# Nanobody variants against an Fe/B12 periplasmic-binding domain-containing protein

Target, Fe/B12 periplasmic-binding domain-containing protein: MAIYTPGPFRLVTVNNAPERAKYVIGRVIDGLKDRYEIEYVGNCDGPHEVETKVMSLQPDILCCASMWTAEESEGMIETARGIRPNIKTHAIPYGLQVAKGPEAIVEHLKDQIPRLLG

Starting nanobody, numbered sequentially along the chain: QVQLQESGGGLVQPGGSLRLSCAASGFTFKYYIMSWVRQAPGEGREWVSAITGETGIAYYADSVKGRFTIARDNVKNTLYLLMDSLKSDDTAVYYCARGVIAPDNLELIKIWGQGTQVTVSS

In silico complex, binder last:
């Protein structure tokens, strides 16, 4: 039995397809549940919601979905860090879901989120 | 190309007023926190004020509260600092910056203007 599972880490996504985001993040949280307690607390439909959602939800993790270019993701991350300097952030590579489908996103995040959380 | 260009600095008497402007280009201005940061002669940089992007929530250093007003025009992509009741301690180069709402996080700012000189002298 694990002595301690770190968390909860509060996660927000930026994704213009919120139901797809919920599905993918649910799969990632389930796949990491033995290592981390992660709570999915919200989604931004795009860059225009990042400021408001980061201020109101105070997340520990911001994850930018694969539909955002590197420039768009950099801007959203900069906004989030300007509000919460210690927020952990990750931008999924642009185009990954289009190229390899949603299962590739789940596997990508199961690899990358532990690297953010340590 | 991301650019910030300040204007409106000058020489004023104590108790006077100035309005600084900062023209922004090369990015979607309304999505970014914008800040004013100043540097007095021989001193480090001091965060002065910030305003959030679309929500327009303003933050101020204690040293300028009640005297300075930050504003933005997201149609014209312009940031402003209205400075009233100026004191000699306000003498500094004032920089427009894309960045943070907290005074201790200036190292996170990557995009700076060239600065405009404000001198408060009798």
């Amino acid at each position: 039995m694990a002595i301690y599972t770190p968390g909860p880490f509060r996660l927000v996504t930026v994704n213009n397809a919120p139901e797809r985001a919920k599905y993918v993040i649910g799969r990632v949280i389930d796949g990491l549940k033995d290592r981390y307690e992660i709570e999915y607390v919200g989604n931004c439909d795009g860059p225009h919601e990042v400021e408001t959602k980061v201020m109101s939800l105070q997340p520990d993790i911001l994850c930018c979905a694969s539909m955002w270019t590197a420039e768009e993701s950099e801007g959203m991350i900069e906004t989030a860090r300007g509000i919460r300097p210690n927020i952990k952030t990750h931008a999924i590579p642009y185009g990954l879901q289009v190229a390899k489908g949603p299962e590739a996103i789940v596997e990508h995040l199961k690899d990358q989120i532990p690297r953010l959380l340590g | 190309q991301v650019q910030l260009q300040e204007s409106g600095g000058g020489l004023v008497q104590p108790g006077g007023s100035l309005r600084l402007s900062c023209a922004a280009s090369g990015f979607t201005f309304k999505y970014y926190i914008m800040s004013w940061v100043r540097q007095a002669p021989g001193e480090g940089r001091e965060w002065v004020s910030a305003i959030t992007g679309e929500t327009g929530i303003a933050y101020y250093a204690d040293s300028v509260k009640g005297r300075f007003t930050i504003a933005r025009d997201n149609v014209k992509n312009t940031l402003y600092l209205l400075m009233d009741s100026l004191k000699s301690d306000d003498t500094a180069v004032y920089y427009c910056a894309r960045g943070v709402i907290a005074p201790d996080n200036l190292e996170l700012i990557k995009i700076w203007g060239q600065g405009t000189q404000v001198t408060v002298s009798s």

All structures and outcomes below were predicted by computation, and none was tested experimentally.

## 1. I101Y and L108T

With I101Y and L108T in CDR3, the nanobody was predicted to bind worse than the starting sequence, which remained the working design. Neither could be placed reliably on the target, so contacts offered no explanation.

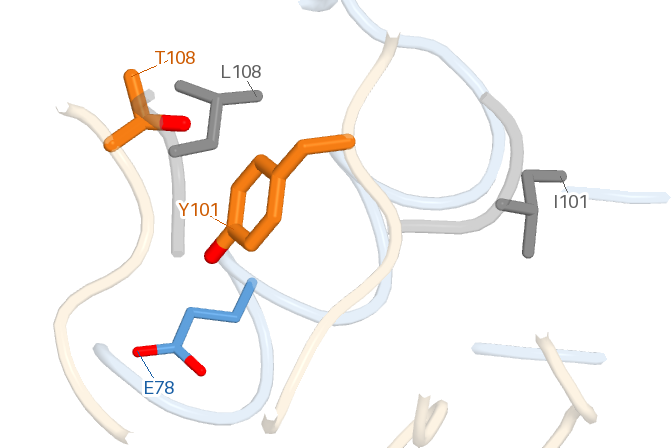
I101Y and L108T near target E78, with the old binder laid onto the new pose (old side chains gray, new ones orange, target residues blue). Dashes in these pictures mark polar contacts in a single prediction; the description keeps to bonds found in a majority of the models.

## 2. I33V and E54D

The modelled interface deteriorated with I33V in CDR1 and E54D in CDR2. Both substitutions shortened a side chain while preserving its chemistry, but the pose stayed uncertain and their effects could not be separated.

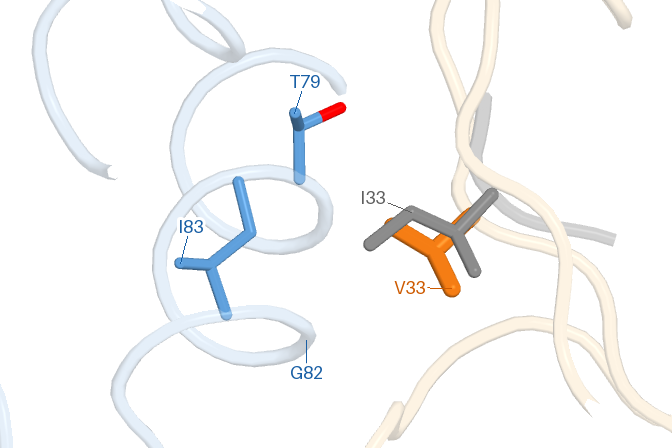
I33V beside target T79, G82 and I83.

## 3. E54K and T55Y

The CDR2 pair E54K and T55Y left predicted binding about the same and was not kept. Reversing a charge and adding an aromatic ring next to it still produced no dependable pose.

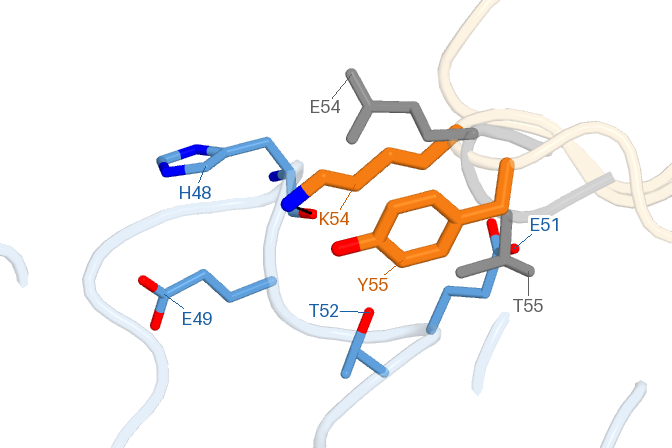
E54K and T55Y with target H48, E49, E51 and T52.

## 4. G53N

The CDR2 mutant G53N was predicted to bind worse. Asparagine added a polar side chain where glycine had none, though without a trustworthy pose for either design the cause remained open.

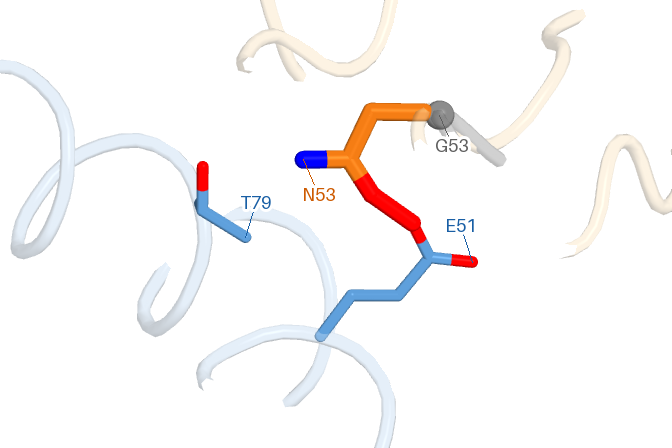
G53N near target E51 and T79.

## 5. E54H

E54H improved the modelled interface and entered the working design. The nanobody now took a defined pose, in which H54 rested against target H48 and its backbone hydrogen-bonded to target E51. Removing a negative charge near that helical glutamate may have relieved repulsion.

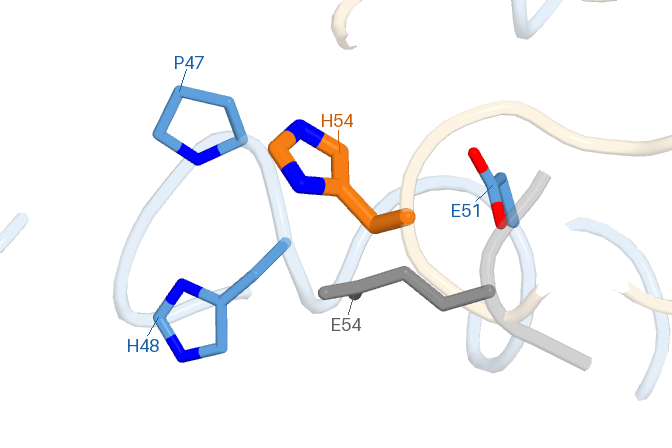
E54H with target P47, H48 and E51.

## 6. G53D

G53D made the modelled interface deteriorate sharply. The backbone of G53 had hydrogen-bonded to target E51, whereas the mutant had no reliable placement. Aspartate could have repelled E51, but neutral asparagine had also done harm, suggesting a need for glycine's small size or backbone freedom.

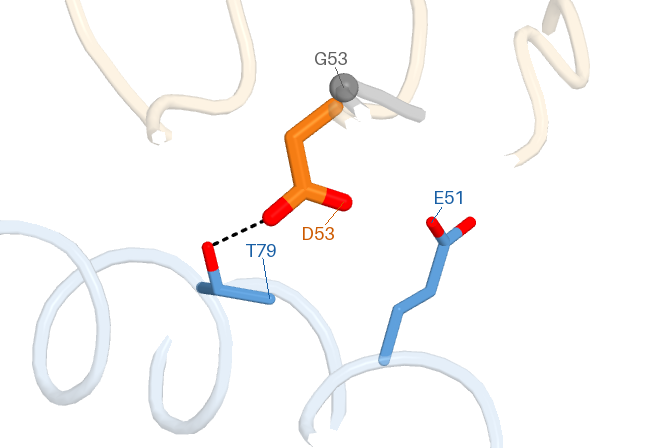
G53D near target E51 and T79.

## 7. G53Y and R98W

The mutant combining G53Y in CDR2 with R98W in CDR3 was predicted to bind far worse. In the working design, G53 bonded to target E51 and R98 formed a salt bridge with target E78. With bulky aromatics at both sites the pose became uncertain, and either could have been responsible.

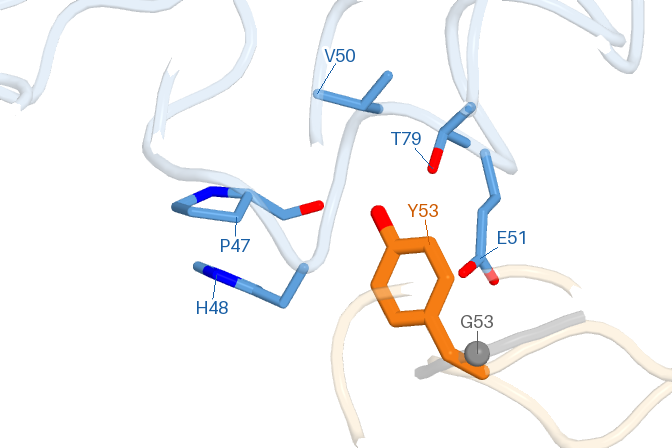
G53Y laid onto the earlier design's pose, among target P47, H48, V50, E51 and T79.

## 8. Y59L

Predicted binding was essentially unchanged by Y59L in CDR2, so tyrosine stayed. Leucine did not maintain the tyrosine's contact with target M55, but binder I57 came against that methionine. Binder T28 also gained a backbone hydrogen bond to target E71, and R98 a salt bridge to target E74, which may have offset the loss.

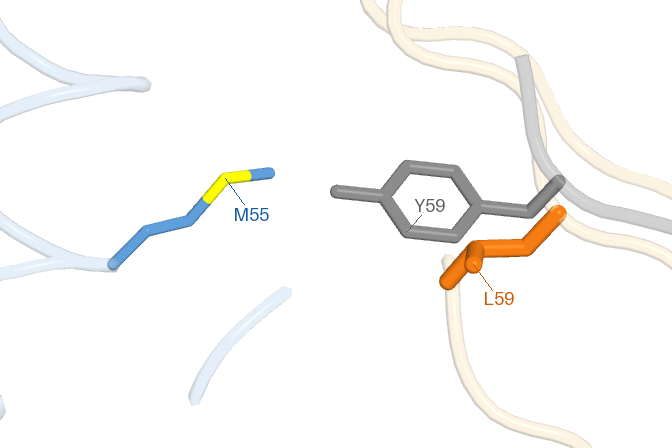
Y59L beside target M55.

## 9. I33V and L108G

Together, I33V and L108G caused a large deterioration of the modelled interface. Binder I33 had lain against target T79, G82 and I83, and L108 against target loop residue P85. Trimming both probably removed useful nonpolar surface, and the mutant found no settled pose.

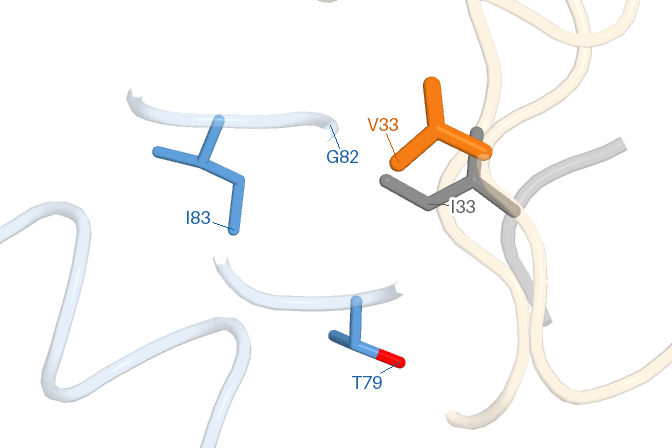
I33V with target T79, G82 and I83.

## 10. T28R and N105Y

With T28R in CDR1 and N105Y in CDR3, the nanobody was predicted to bind better, and both were carried forward. Position 28 traded a hydrogen bond to target E71 for a salt bridge with target E72. Y105 met target P85 as asparagine had, now with a ring well suited to lying against proline. The gain could have come from either or both.

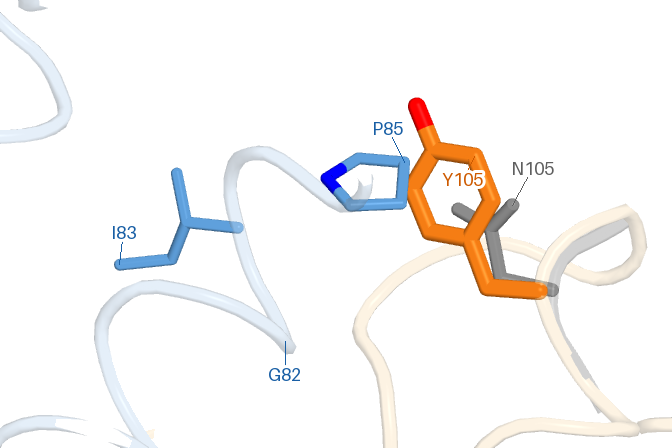
N105Y near target G82, I83 and P85.

## 11. T52G and G99V

The modelled interface deteriorated greatly under T52G in CDR2 and G99V in CDR3. T52 had leaned on target M55, while G99 only grazed target G82. Lost packing, a looser CDR2 or crowding by valine might each explain why the pose was no longer well defined.

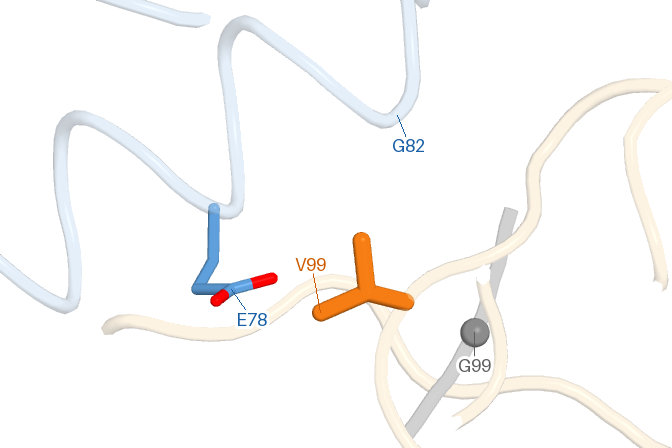
G99V beside target E78 and G82.

## 12. I101N

I101N in CDR3 was predicted to bind much worse. Isoleucine had contacted target I83 while its backbone hydrogen-bonded to the backbone of target G82. The similarly sized but polar asparagine gave no dependable pose, suggesting that hydrophobic contact helped hold this backbone in place.

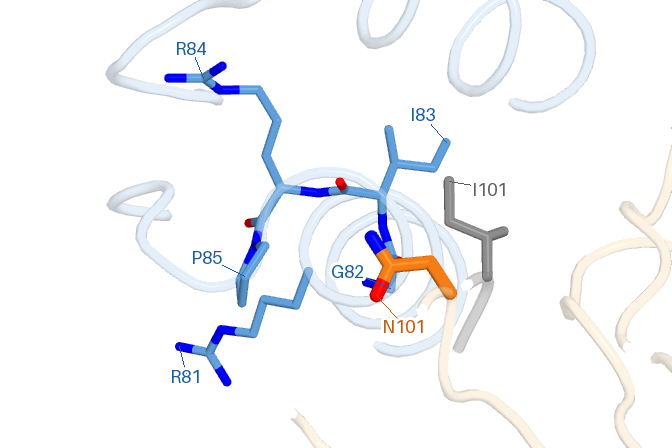
I101N laid onto the earlier design's pose, beside target R81 through P85.

## 13. H54R

Predicted binding became far worse with H54R. Histidine had nestled against target H48 and E51, with a backbone hydrogen bond to E51, and the mutant could not be placed with confidence. A positive charge near the glutamate was evidently not enough, and arginine may have been too long.

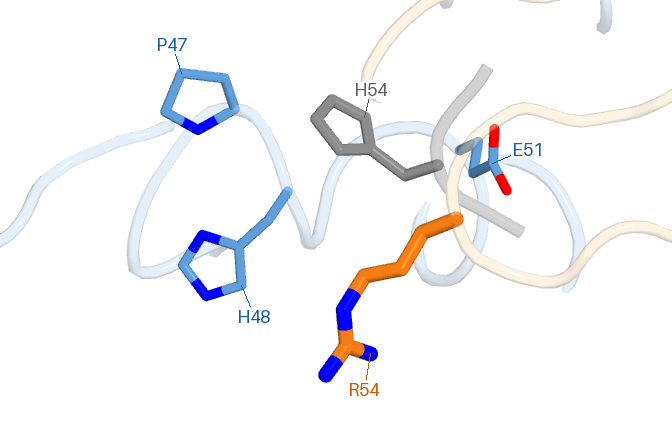
H54R with target P47, H48 and E51.

## 14. V100T

V100T in CDR3 improved the modelled interface greatly and joined the working design. Threonine, close to valine in shape, kept the contact with target G82 and added a hydrogen bond to that residue's backbone. Binder A102 also settled against target P85. The new hydroxyl probably anchored the loop without demanding more room.

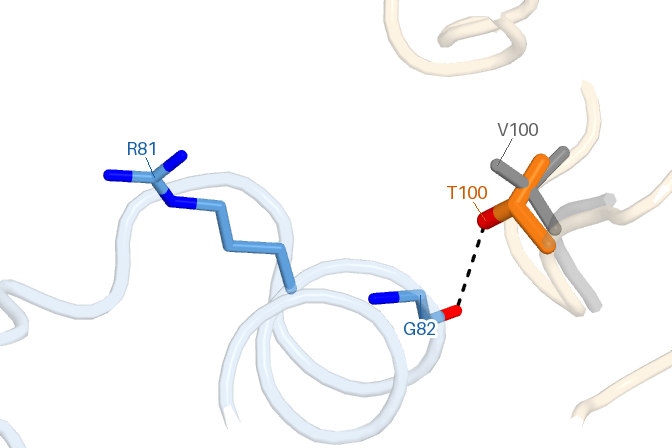
V100T beside target R81 and G82.

## 15. I33M and R98L

The mutant carrying I33M and R98L was predicted to bind far worse. Methionine replaced the branched side chain that had fitted against target G82 and I83, and leucine could not form R98's salt bridge with target E78. The pose became unreliable, with neither substitution isolated as the cause.

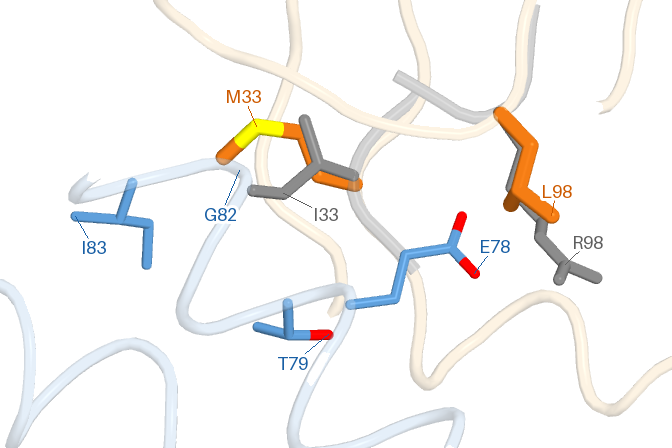
I33M and R98L laid onto the earlier design's pose, with target E78, T79, G82 and I83.

## 16. T52Y

T52Y brought a steep deterioration in the modelled interface. Threonine had only brushed target E51 and M55, yet tyrosine left the nanobody without a clear placement. This part of CDR2 probably lacked room for a large ring.

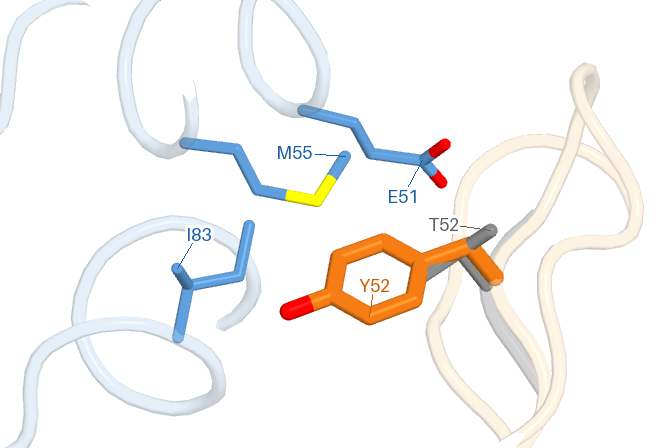
T52Y laid onto the earlier design's pose, near target E51, M55 and I83.

## 17. H54T

The modelled interface held about level with H54T, which was not adopted. Threonine kept the backbone hydrogen bond to target E51 but lost histidine's packing against target H48 and E51. Binder Y31 and T52, respectively, took up those contacts, and Y105 gained a hydrogen bond to target N86. The histidine ring therefore seemed replaceable.

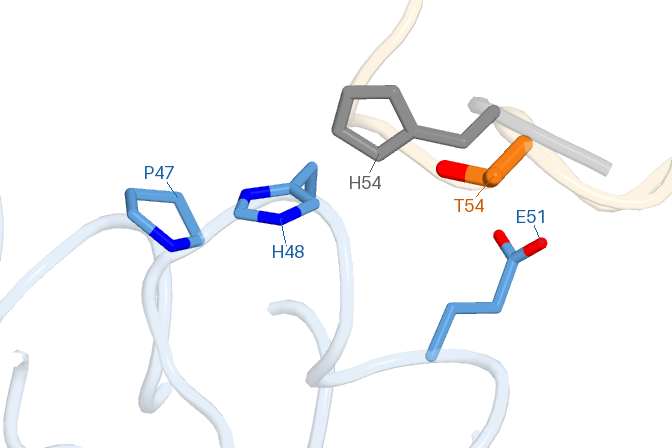
H54T with target P47, H48 and E51.

## 18. R98N and I101L

With R98N and I101L in CDR3, the nanobody was predicted to bind far worse. Asparagine removed the charge paired with target E78, and leucine reshaped the residue that had met target G82 and I83. No convincing pose remained, and the two effects could not be told apart.

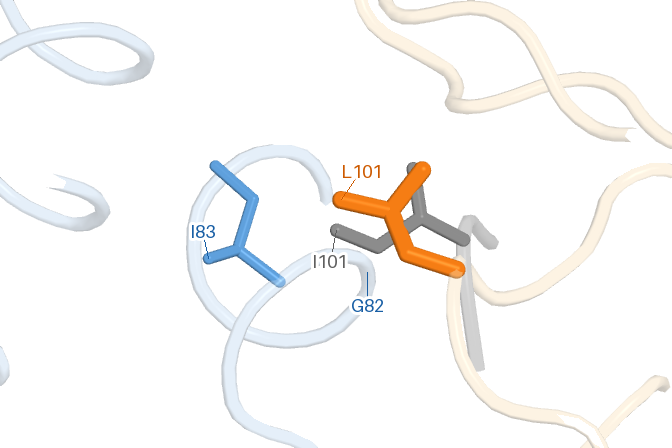
I101L beside target G82 and I83.

## The final design and what the target favored

The best design carried T28R, E54H, V100T and N105Y, and was predicted to bind far better than the start.

Final nanobody: QVQLQESGGGLVQPGGSLRLSCAASGFRFKYYIMSWVRQAPGEGREWVSAITGHTGIAYYADSVKGRFTIARDNVKNTLYLLMDSLKSDDTAVYYCARGTIAPDYLELIKIWGQGTQVTVSS

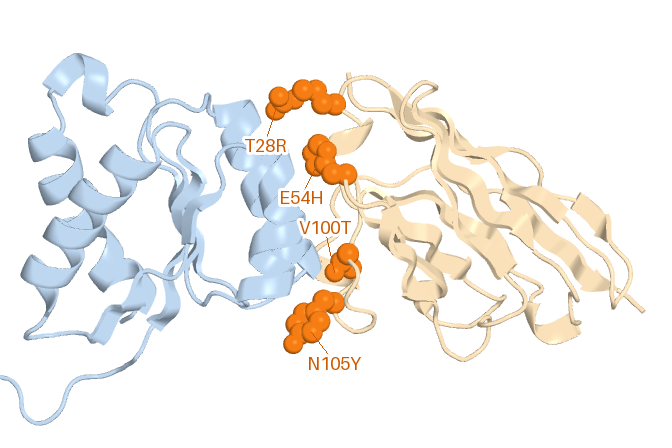
The whole final complex, with the target pale blue, the binder pale orange and side chains that differ from the start as orange spheres.

The predictions favored a compact CDR2 whose backbone at G53, H54 and T55 hydrogen-bonded to target E51, with I57 against target M55. Glycine was preferred at binder position 53. Position 54 did best with histidine or threonine, both polar, modest in size and largely uncharged.

Around target G82, I83 and P85, they favored nonpolar contact combined with hydrogen bonds to the target backbone. This meant threonine at binder position 100 and isoleucine at 101, supported by I33, A102, Y105 and L108. Binder Y31 covered target P47, and Y32 lay against target G75 and E78. Arginines at binder positions 28 and 98 paired with target E72 and E78, although neither was varied alone.

The substitutions to avoid, by these predictions, were a side chain at binder position 53, glutamate or arginine at 54, a large ring at 52 and polar asparagine at 101. Every mutant that replaced I33, R98 or L108 was also predicted to bind worse, always alongside a second substitution, so keeping those residues was the cautious choice.